Editing a minibinder against a 2'-phosphotransferase

The starting design is a 64-residue minibinder of strands, loops and helices, and modelling finds no reliable way to seat it on its target, a yeast 2'-phosphotransferase.

Target sequence: MRAQDKPSCAPKALSENHSKTSMSAVPPEKRDMFISKALSYLLRHGADKEKLPLDEHGWAKVSDVLANNRIRTHRATQEDIRRIVAQNAKQRFTLRERSDGDYICANQGHSLERVCPELELLTSETMPREVYHGTYENKLDTIMQHGLNRMARNHIHLACNEPWSRSGSRASSTVFIYIDIDKCLSAGISFYRSKNGVILTSGNAQGCIPSEYFARVERRSKS

Starting design: MKLVAIVELNNQKIWIFQDDDGKFAEYFVDDDETEEDVYMFVKMLGLEVKPRSELKILDIFGVD

In silico complex, binder last:
């Protein structure tokens, strides 16, 4: 029963007004979060639909971002962008100053297929010894049957135990699927490190790490 | 649109919505979003709808 994780509140019908939503009353204490989510949407998923210029590596000019309707409705400023990027606990964005102004990108999570983020290739020399995906017991059978799939994203997201790594696991994860790195590399699957310390791979031609490439499954009780 | 599924794969929670025409949309949920936040963002952002055949996640999780 994998698809019945309903919201705790009664389901509500959403408006069909997809292109024009007036949200003038965003609570002040949530304003930065809403701007951050609009940034994530634009940079990872929505740039083409929203007509935000975005280069092949996922960089957008901050002035273009601030002028975009998704951001402009919050009256966001350059300082808001700088603060959000600096204080984001997940380090979702990178700012870079160029001669013609500031540029911003998302560090990972893209679903726009044309975007190839600037990633560090992990070679056999730089590859962490242990790379894993954290999950739960009720999802393990599906993953063992179908493998790990990138789905609508450009990459499969993994983690390791290196100090620079952001954990790809939720704190509540109890099952850890370790990847047979040598088998993946021999099959032509490449691995990358994002700027915020996530391990990324596009998987095989089907966007997948098949289960025969799993090295082991480890179950951990929370302690 | 109405919520028809919540799935999680690759450490990413995704809410799946369906419109009155039977097309689907995906919302990529962050760990720090509440349900209220998700509904507010879905309403505010407007989601790109796609036919079922374009969303491979639906096949993986058996969502019709």
């Amino acid at each position: 029963m994998r698809a019945q994780d309903k919201p705790s509140c009664a389901p509500k019908a959403l408006s069909e007004n997809h292109s024009k939503t007036s949200m003038s009353a965003v609570p002040p204490e949530k304003r930065d979060m809403f701007i951050s989510k609009a940034l994530s949407y634009l940079l990872r998923h929505g740039a083409d639909k929203e007509k935000l210029p975005l280069d092949e590596h996922g960089w957008a000019k901050v002035s273009d971002v601030l002028a975009n309707n998704r951001i402009r409705t919050h009256r966001a400023t350059q300082e808001d962008i700088r603060r959000i990027v600096a204080q984001n606990a997940k380090q979702r964005f990178t700012l870079r100053e160029r001669s013609d102004g500031d540029y911003i990108c998302a560090n990972q999570g893209h679903s726009l297929e044309r975007v190839c983020p600037e990633l560090e290739l992990l070679t056999s020399e730089t590859m962490p010894r242990e790379v894993y995906h954290g999950t739960y017991e009720n999802k393990l059978d599906t993953i063992m049957q179908h493998g790990l799939n990138r789905m609508a994203r450009n990459h499969i997201h993994l983690a390791c135990n290196e100090p620079w790594s952001r954990s790809g696991s939720r704190a509540s994860s109890t099952v850890f699927i370790y990847i047979d790195i040598d088998k993946c590399l021999s099959a032509g699957i490449s691995f990358y490190r994002s700027k915020n310390g996530v391990i990324l791979t596009s998987g095989n031609a089907q966007g997948c790490i098949p289960s025969e490439y799993f090295a082991r499954v480890e179950r951990r009780s929370k302690s | 649109m109405k919520l028809v599924a919540i799935v999680e794969l690759n450490n990413q929670k995704i809410w799946i919505f369906q419109d009155d025409d039977g097309k689907f949309a995906e919302y990529f949920v962050d760990d720090d979003e509440t349900e209220e936040d998700v509904y507010m963002f879905v309403k505010m952002l407007g989601l790109e709808v796609k036919p079922r055949s374009e969303l491979k996640i639906l096949d993986i999780f058996g969502v019709d």

All structures and binding effects here are computed estimates, which only experiments could confirm. Each design is made from, and compared with, the best one so far, called the baseline. Edits always refer to binder residues.

1. F28Y, in the binder's third strand, leaves predicted binding about the same. The edit adds a hydroxyl to an aromatic ring, but the binder has no dependable placement with either residue, so there are no contacts to compare. The starting design remains the baseline.

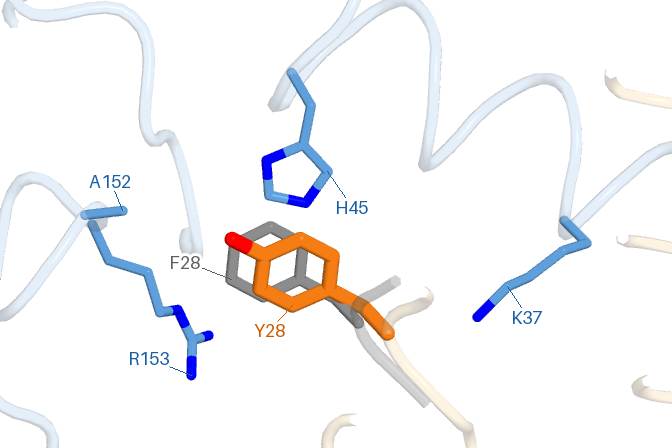
F28Y beside target K37, H45, A152 and R153, with the old side chain in gray, the new one in orange and the target's residues in blue. Here and below, any dashes link polar atoms that lie close in one sampled model; the text counts only contacts that most of the models share.

2. I60Y, in the second helix, is predicted to improve binding. The binder now takes up a defined position, with its Y60 resting against target M151. An aromatic ring offers a broad face to methionine's flexible, sulfur-containing side chain, which may help anchor the complex. I60Y is carried forward.

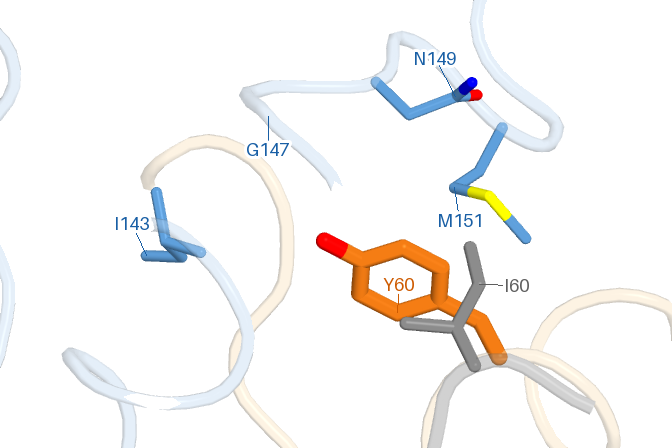
I60Y with target I143, G147, N149 and M151.

3. D37M/F41Y, both in the first helix, gives a predicted loss. In the baseline, binder D37 forms a salt bridge with target K30 and touches M33, while binder F41 lies against target M33, F34 and K37. With the edits, the binder's placement becomes uncertain. Removing the charge pair or adding a hydroxyl to a largely nonpolar contact could each be responsible, and neither edit is kept.

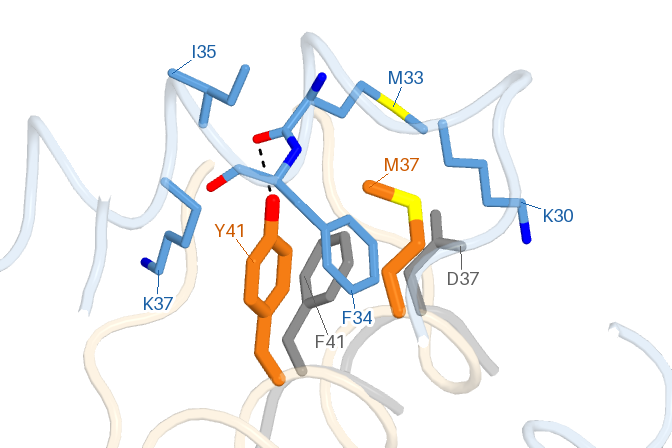
D37M/F41Y near target K30, M33, F34, I35 and K37.

4. L9Q, in the first strand, makes no appreciable difference to the score. Glutamine touches target M151 as leucine does. Nearby, the backbone of binder E8 gains a hydrogen bond to target K139, and binder N10 gains one to the backbone of target R150 while losing its packing against H157. A neutral polar side chain seems tolerable here, but the baseline keeps leucine.

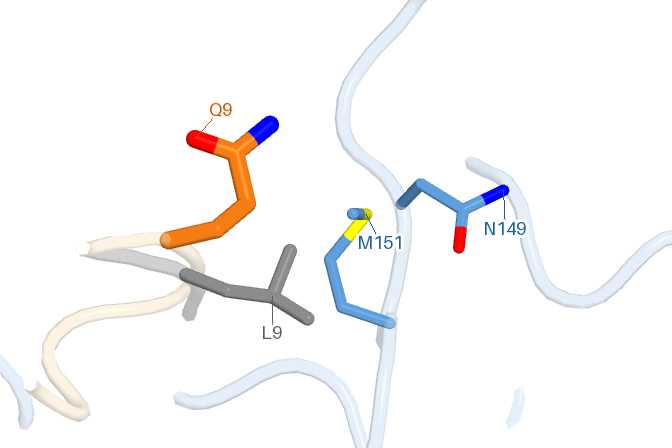
L9Q alongside target N149 and M151.

5. The N10Y/N11H/K13E design is expected to be a weaker binder. In the baseline, binder loop residue N10 hydrogen-bonds to the backbone of target H155 and H157, and its neighbor N11 only grazes the target. Binder K13, in the second strand, sits near the like charge of target R170. Reversing that charge looks helpful on paper, yet the edited binder has no clear placement. Replacing the small amide at position 10 with a bulky ring may outweigh any benefit, though the three effects cannot be separated.

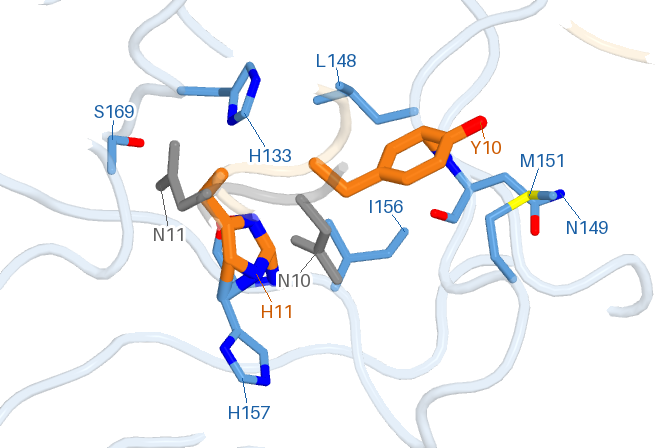
N10Y/N11H among target H133, N149, M151, I156, H157 and S169.

6. L9K is predicted to impair binding. Leucine's contact with target M151 gives way to a complex that cannot be modelled reliably. Because glutamine is tolerated here, polarity alone is an unlikely cause. The positive charge is a better suspect, since this part of the target carries K139, R150 and R170.

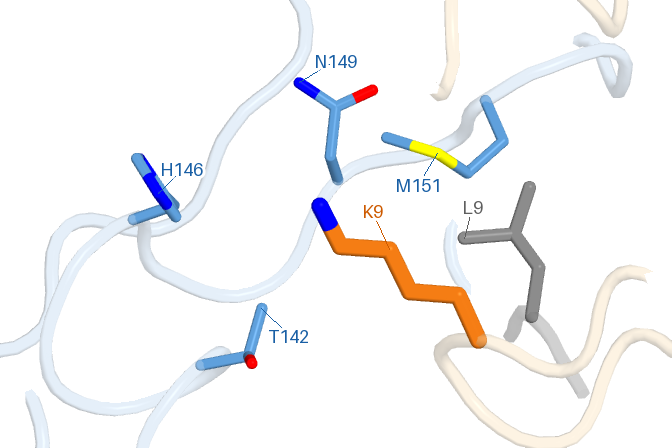
L9K with target T142, H146, N149 and M151.

7. With F61L, in the second helix, predicted binding is essentially unchanged. Neither side chain keeps up a contact with the target, which fits the outcome. Elsewhere, binder M40 picks up target P27 and binder N10 stops packing against target H157. The baseline still carries only I60Y.

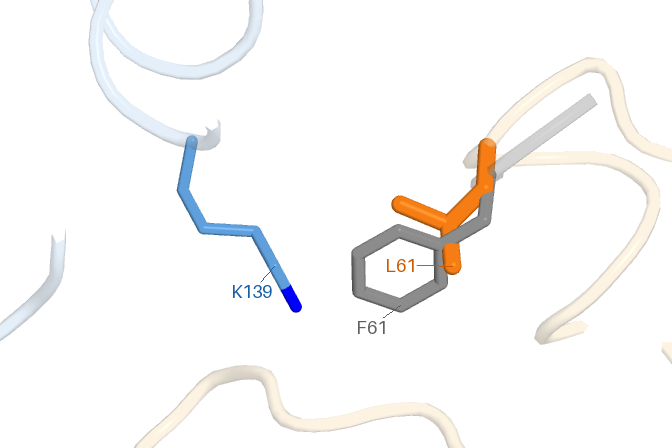
F61L and target K139.

8. V38N, in the first helix, brings a predicted gain. Valine makes no lasting contact, whereas asparagine hydrogen-bonds to target K37, a natural pairing of an amide oxygen with a lysine. The binder also repositions: its N10 trades the backbone of target H155 and H157 for that of N149, and its Q12 bonds to the backbone of target R150 and lies against M151. The benefit may come from the new bond, the new seating or both. V38N joins I60Y in the baseline.

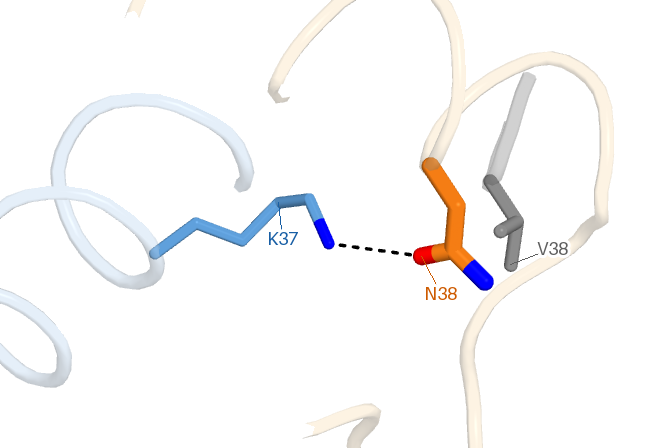
V38N and target K37.

9. F28E comes out about level with the baseline by the score. Phenylalanine lies against target H45, S111 and A152. Glutamate instead forms salt bridges with target R44 and R153, a hydrogen bond to H45 and, through its backbone, another to K37. However, the binder shifts, and its N10 and Q12 give up their recently gained contacts with target N149, R150 and M151. Attractive new charge pairs appear to be offset by losses elsewhere, and phenylalanine stays.

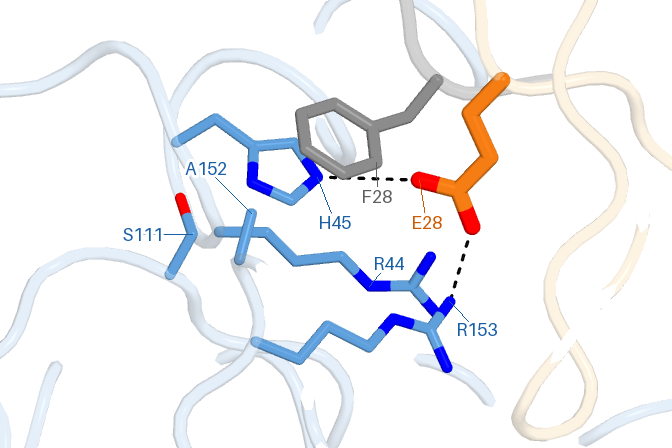
F28E among target R44, H45, S111, A152 and R153.

10. N10D/F28T is predicted to bind worse. Binder position 10 leaves target N149 and M151 for a salt bridge with R153 and hydrogen bonds to H133 and the H157 backbone. Threonine at binder position 28 lacks the ring's packing and offers only a backbone hydrogen bond to target K37. As the binder moves, its Q12 loses target R150 and M151, and its D30 loses a salt bridge with target R44. Either edit could drive this exchange, and both are dropped.

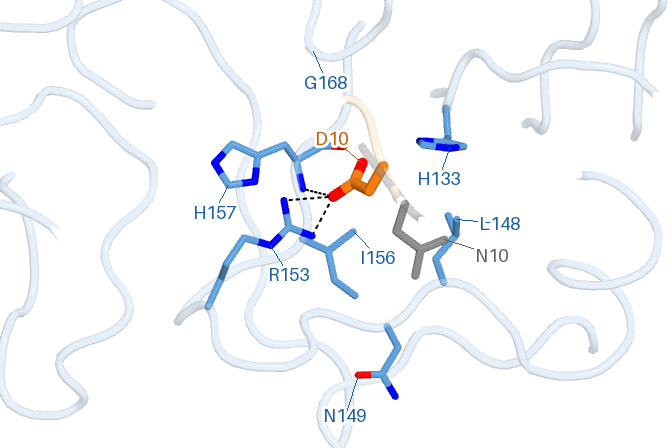
N10D with target H133, N149, R153, I156 and H157.

11. F41D is inferior by the score. The phenylalanine sits against F34, K37 and A38 on a target helix. Aspartate still touches the first two and adds a salt bridge with K37, but the binder shifts and its N10 and Q12 again lose contacts along target N149 to M151. A charge pair is apparently a poor substitute for a large ring on this mostly nonpolar patch.

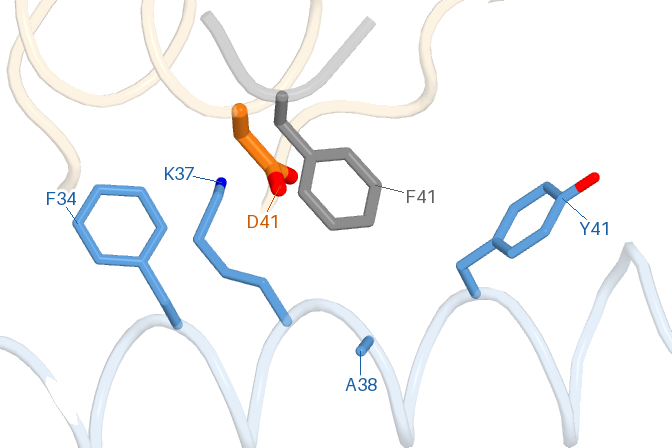
F41D beside target F34, K37, A38 and Y41.

12. E8F, in the first strand, produces a predicted loss. Glutamate forms a salt bridge with target R170, and its backbone hydrogen-bonds to target K139. Phenylalanine merely leans on K139, and in the shifted complex binder Q12 and F61 both lose target M151. A site between two basic residues probably suits an acid better than a ring.

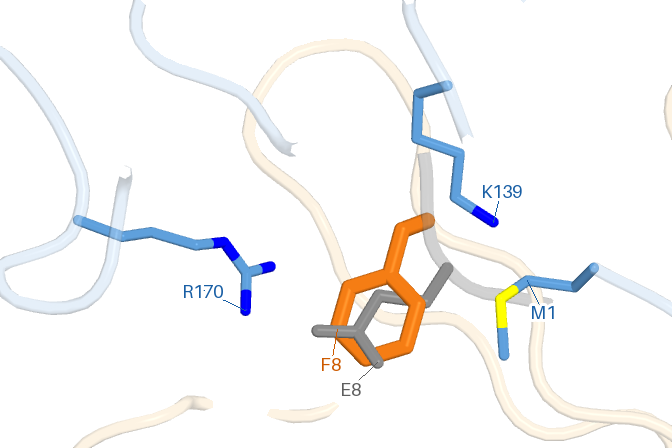
E8F near target M1, K139 and R170.

13. The G46S/Y60M/D64N design is expected to be a stronger binder. Binder loop position 46, which only brushes target R70 as glycine, also brushes K49 and E50 as serine. Binder M60 keeps tyrosine's contact with target M151 but not those with H146 and N149, and position 64 has no consistent partner before or after. Elsewhere, binder E8 gains a salt bridge with target K139, binder F28 and F61 reach target R153 and M1 respectively, and binder L45 loses a backbone hydrogen bond to target R70. These scattered changes offer no clear explanation. All three edits enter the baseline.

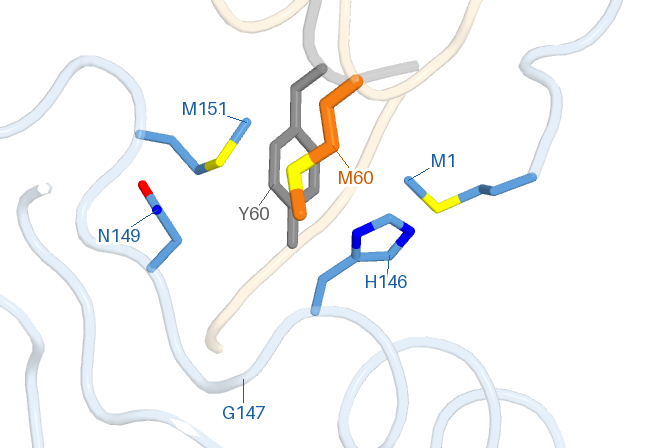
Y60M with target M1, H146, G147, N149 and M151.

14. F28T/F61Y is predicted to impair binding. Binder F28 fits against target H45, S111, A152 and R153, a surface that the shorter threonine hardly reaches. Tyrosine at binder position 61 keeps target M151 and exchanges M1 and A3 for T142 and H146. Binder Y27 also loses its hydrogen bond to target K37. Both designs containing F28T have now fared worse, which casts suspicion on it, although it is not tested alone. The baseline stands.

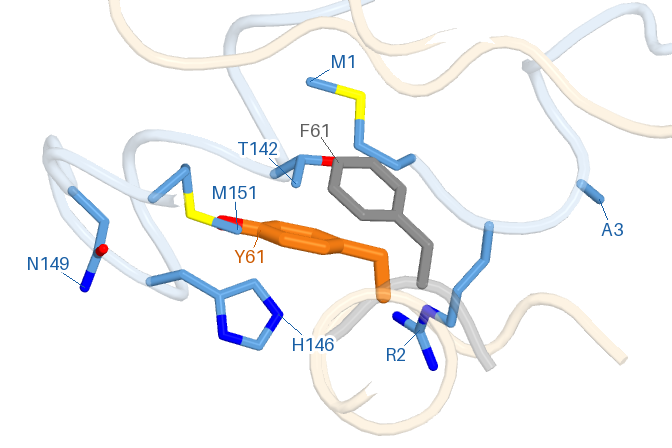
F61Y among target M1, A3, T142, H146, N149 and M151.

15. E8D/F61Y is superior by the score. Binder E8 pairs with target K139, whereas the shorter D8 forms a salt bridge with target R170 and holds K139 through a backbone hydrogen bond. Binder Y61 again settles against target T142, H146 and M151. Binder L9 gains target I143 and binder N11 bonds to the backbone of target G168, while binder M60 lets go of target M151. F61Y appears in both a predicted loss and a predicted gain, so its companion edit matters, and the credit here belongs to the pair. Both edits are kept.

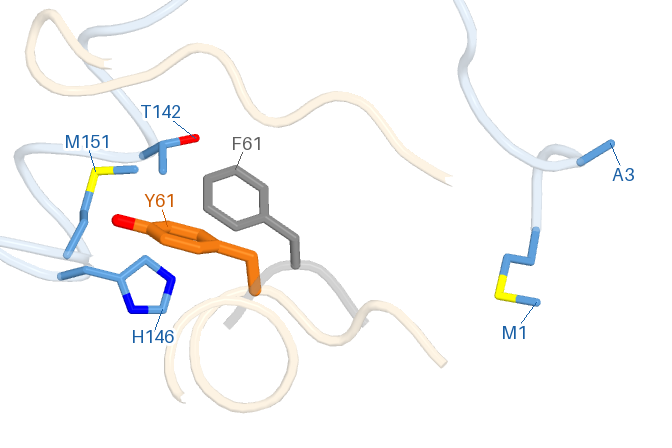
F61Y beside target M1, A3, T142, H146 and M151.

Design 15 is the best overall and is predicted to bind far better than the start, with a confidently modelled interface. Its net edits are E8D/V38N/G46S/I60M/F61Y/D64N.

Final design: MKLVAIVDLNNQKIWIFQDDDGKFAEYFVDDDETEEDNYMFVKMLSLEVKPRSELKILDMYGVN

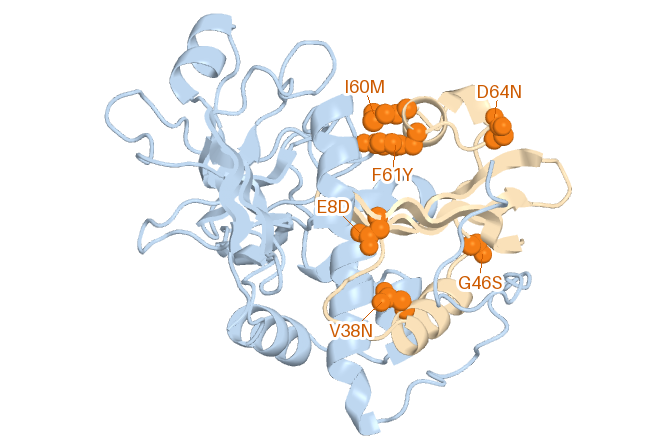
The whole final complex, with the target in pale blue, the binder in pale orange and the side chains that differ from the start as orange spheres.

The predictions favor a binder that covers two largely nonpolar patches and meets the surrounding basic residues with acids and amides. At the first patch, binder M40, F41 and M44 gather on target F34, with phenylalanine the preferred residue at 41. Beside it, an amide at binder position 38 joins Y27 and E33 in engaging target K37. At the second patch, binder L9, I57 and Y61 surround target M151, while the amides of binder N10 and Q12 hydrogen-bond to the neighboring target backbone. Position 9 accepts leucine or glutamine, and the better-scoring designs carry tyrosine or methionine at 60.

Around these patches, the models favor an acid at binder position 8, facing target K139 and R170. They also pair binder D30, D31 and D32 with the target's K90, R92 and R170 as a group, and binder D37 with target K30. Binder position 28 does about equally well with phenylalanine's packing or glutamate's salt bridges.

The predictions argue against lysine at binder position 9, phenylalanine at 8 and aspartate at 41, and less certainly against threonine at 28 or replacing N10. They also suggest judging any new salt bridge by the whole interface, since none of the designs that gain one while pulling binder N10 and Q12 off target N149 to M151 is predicted to bind better.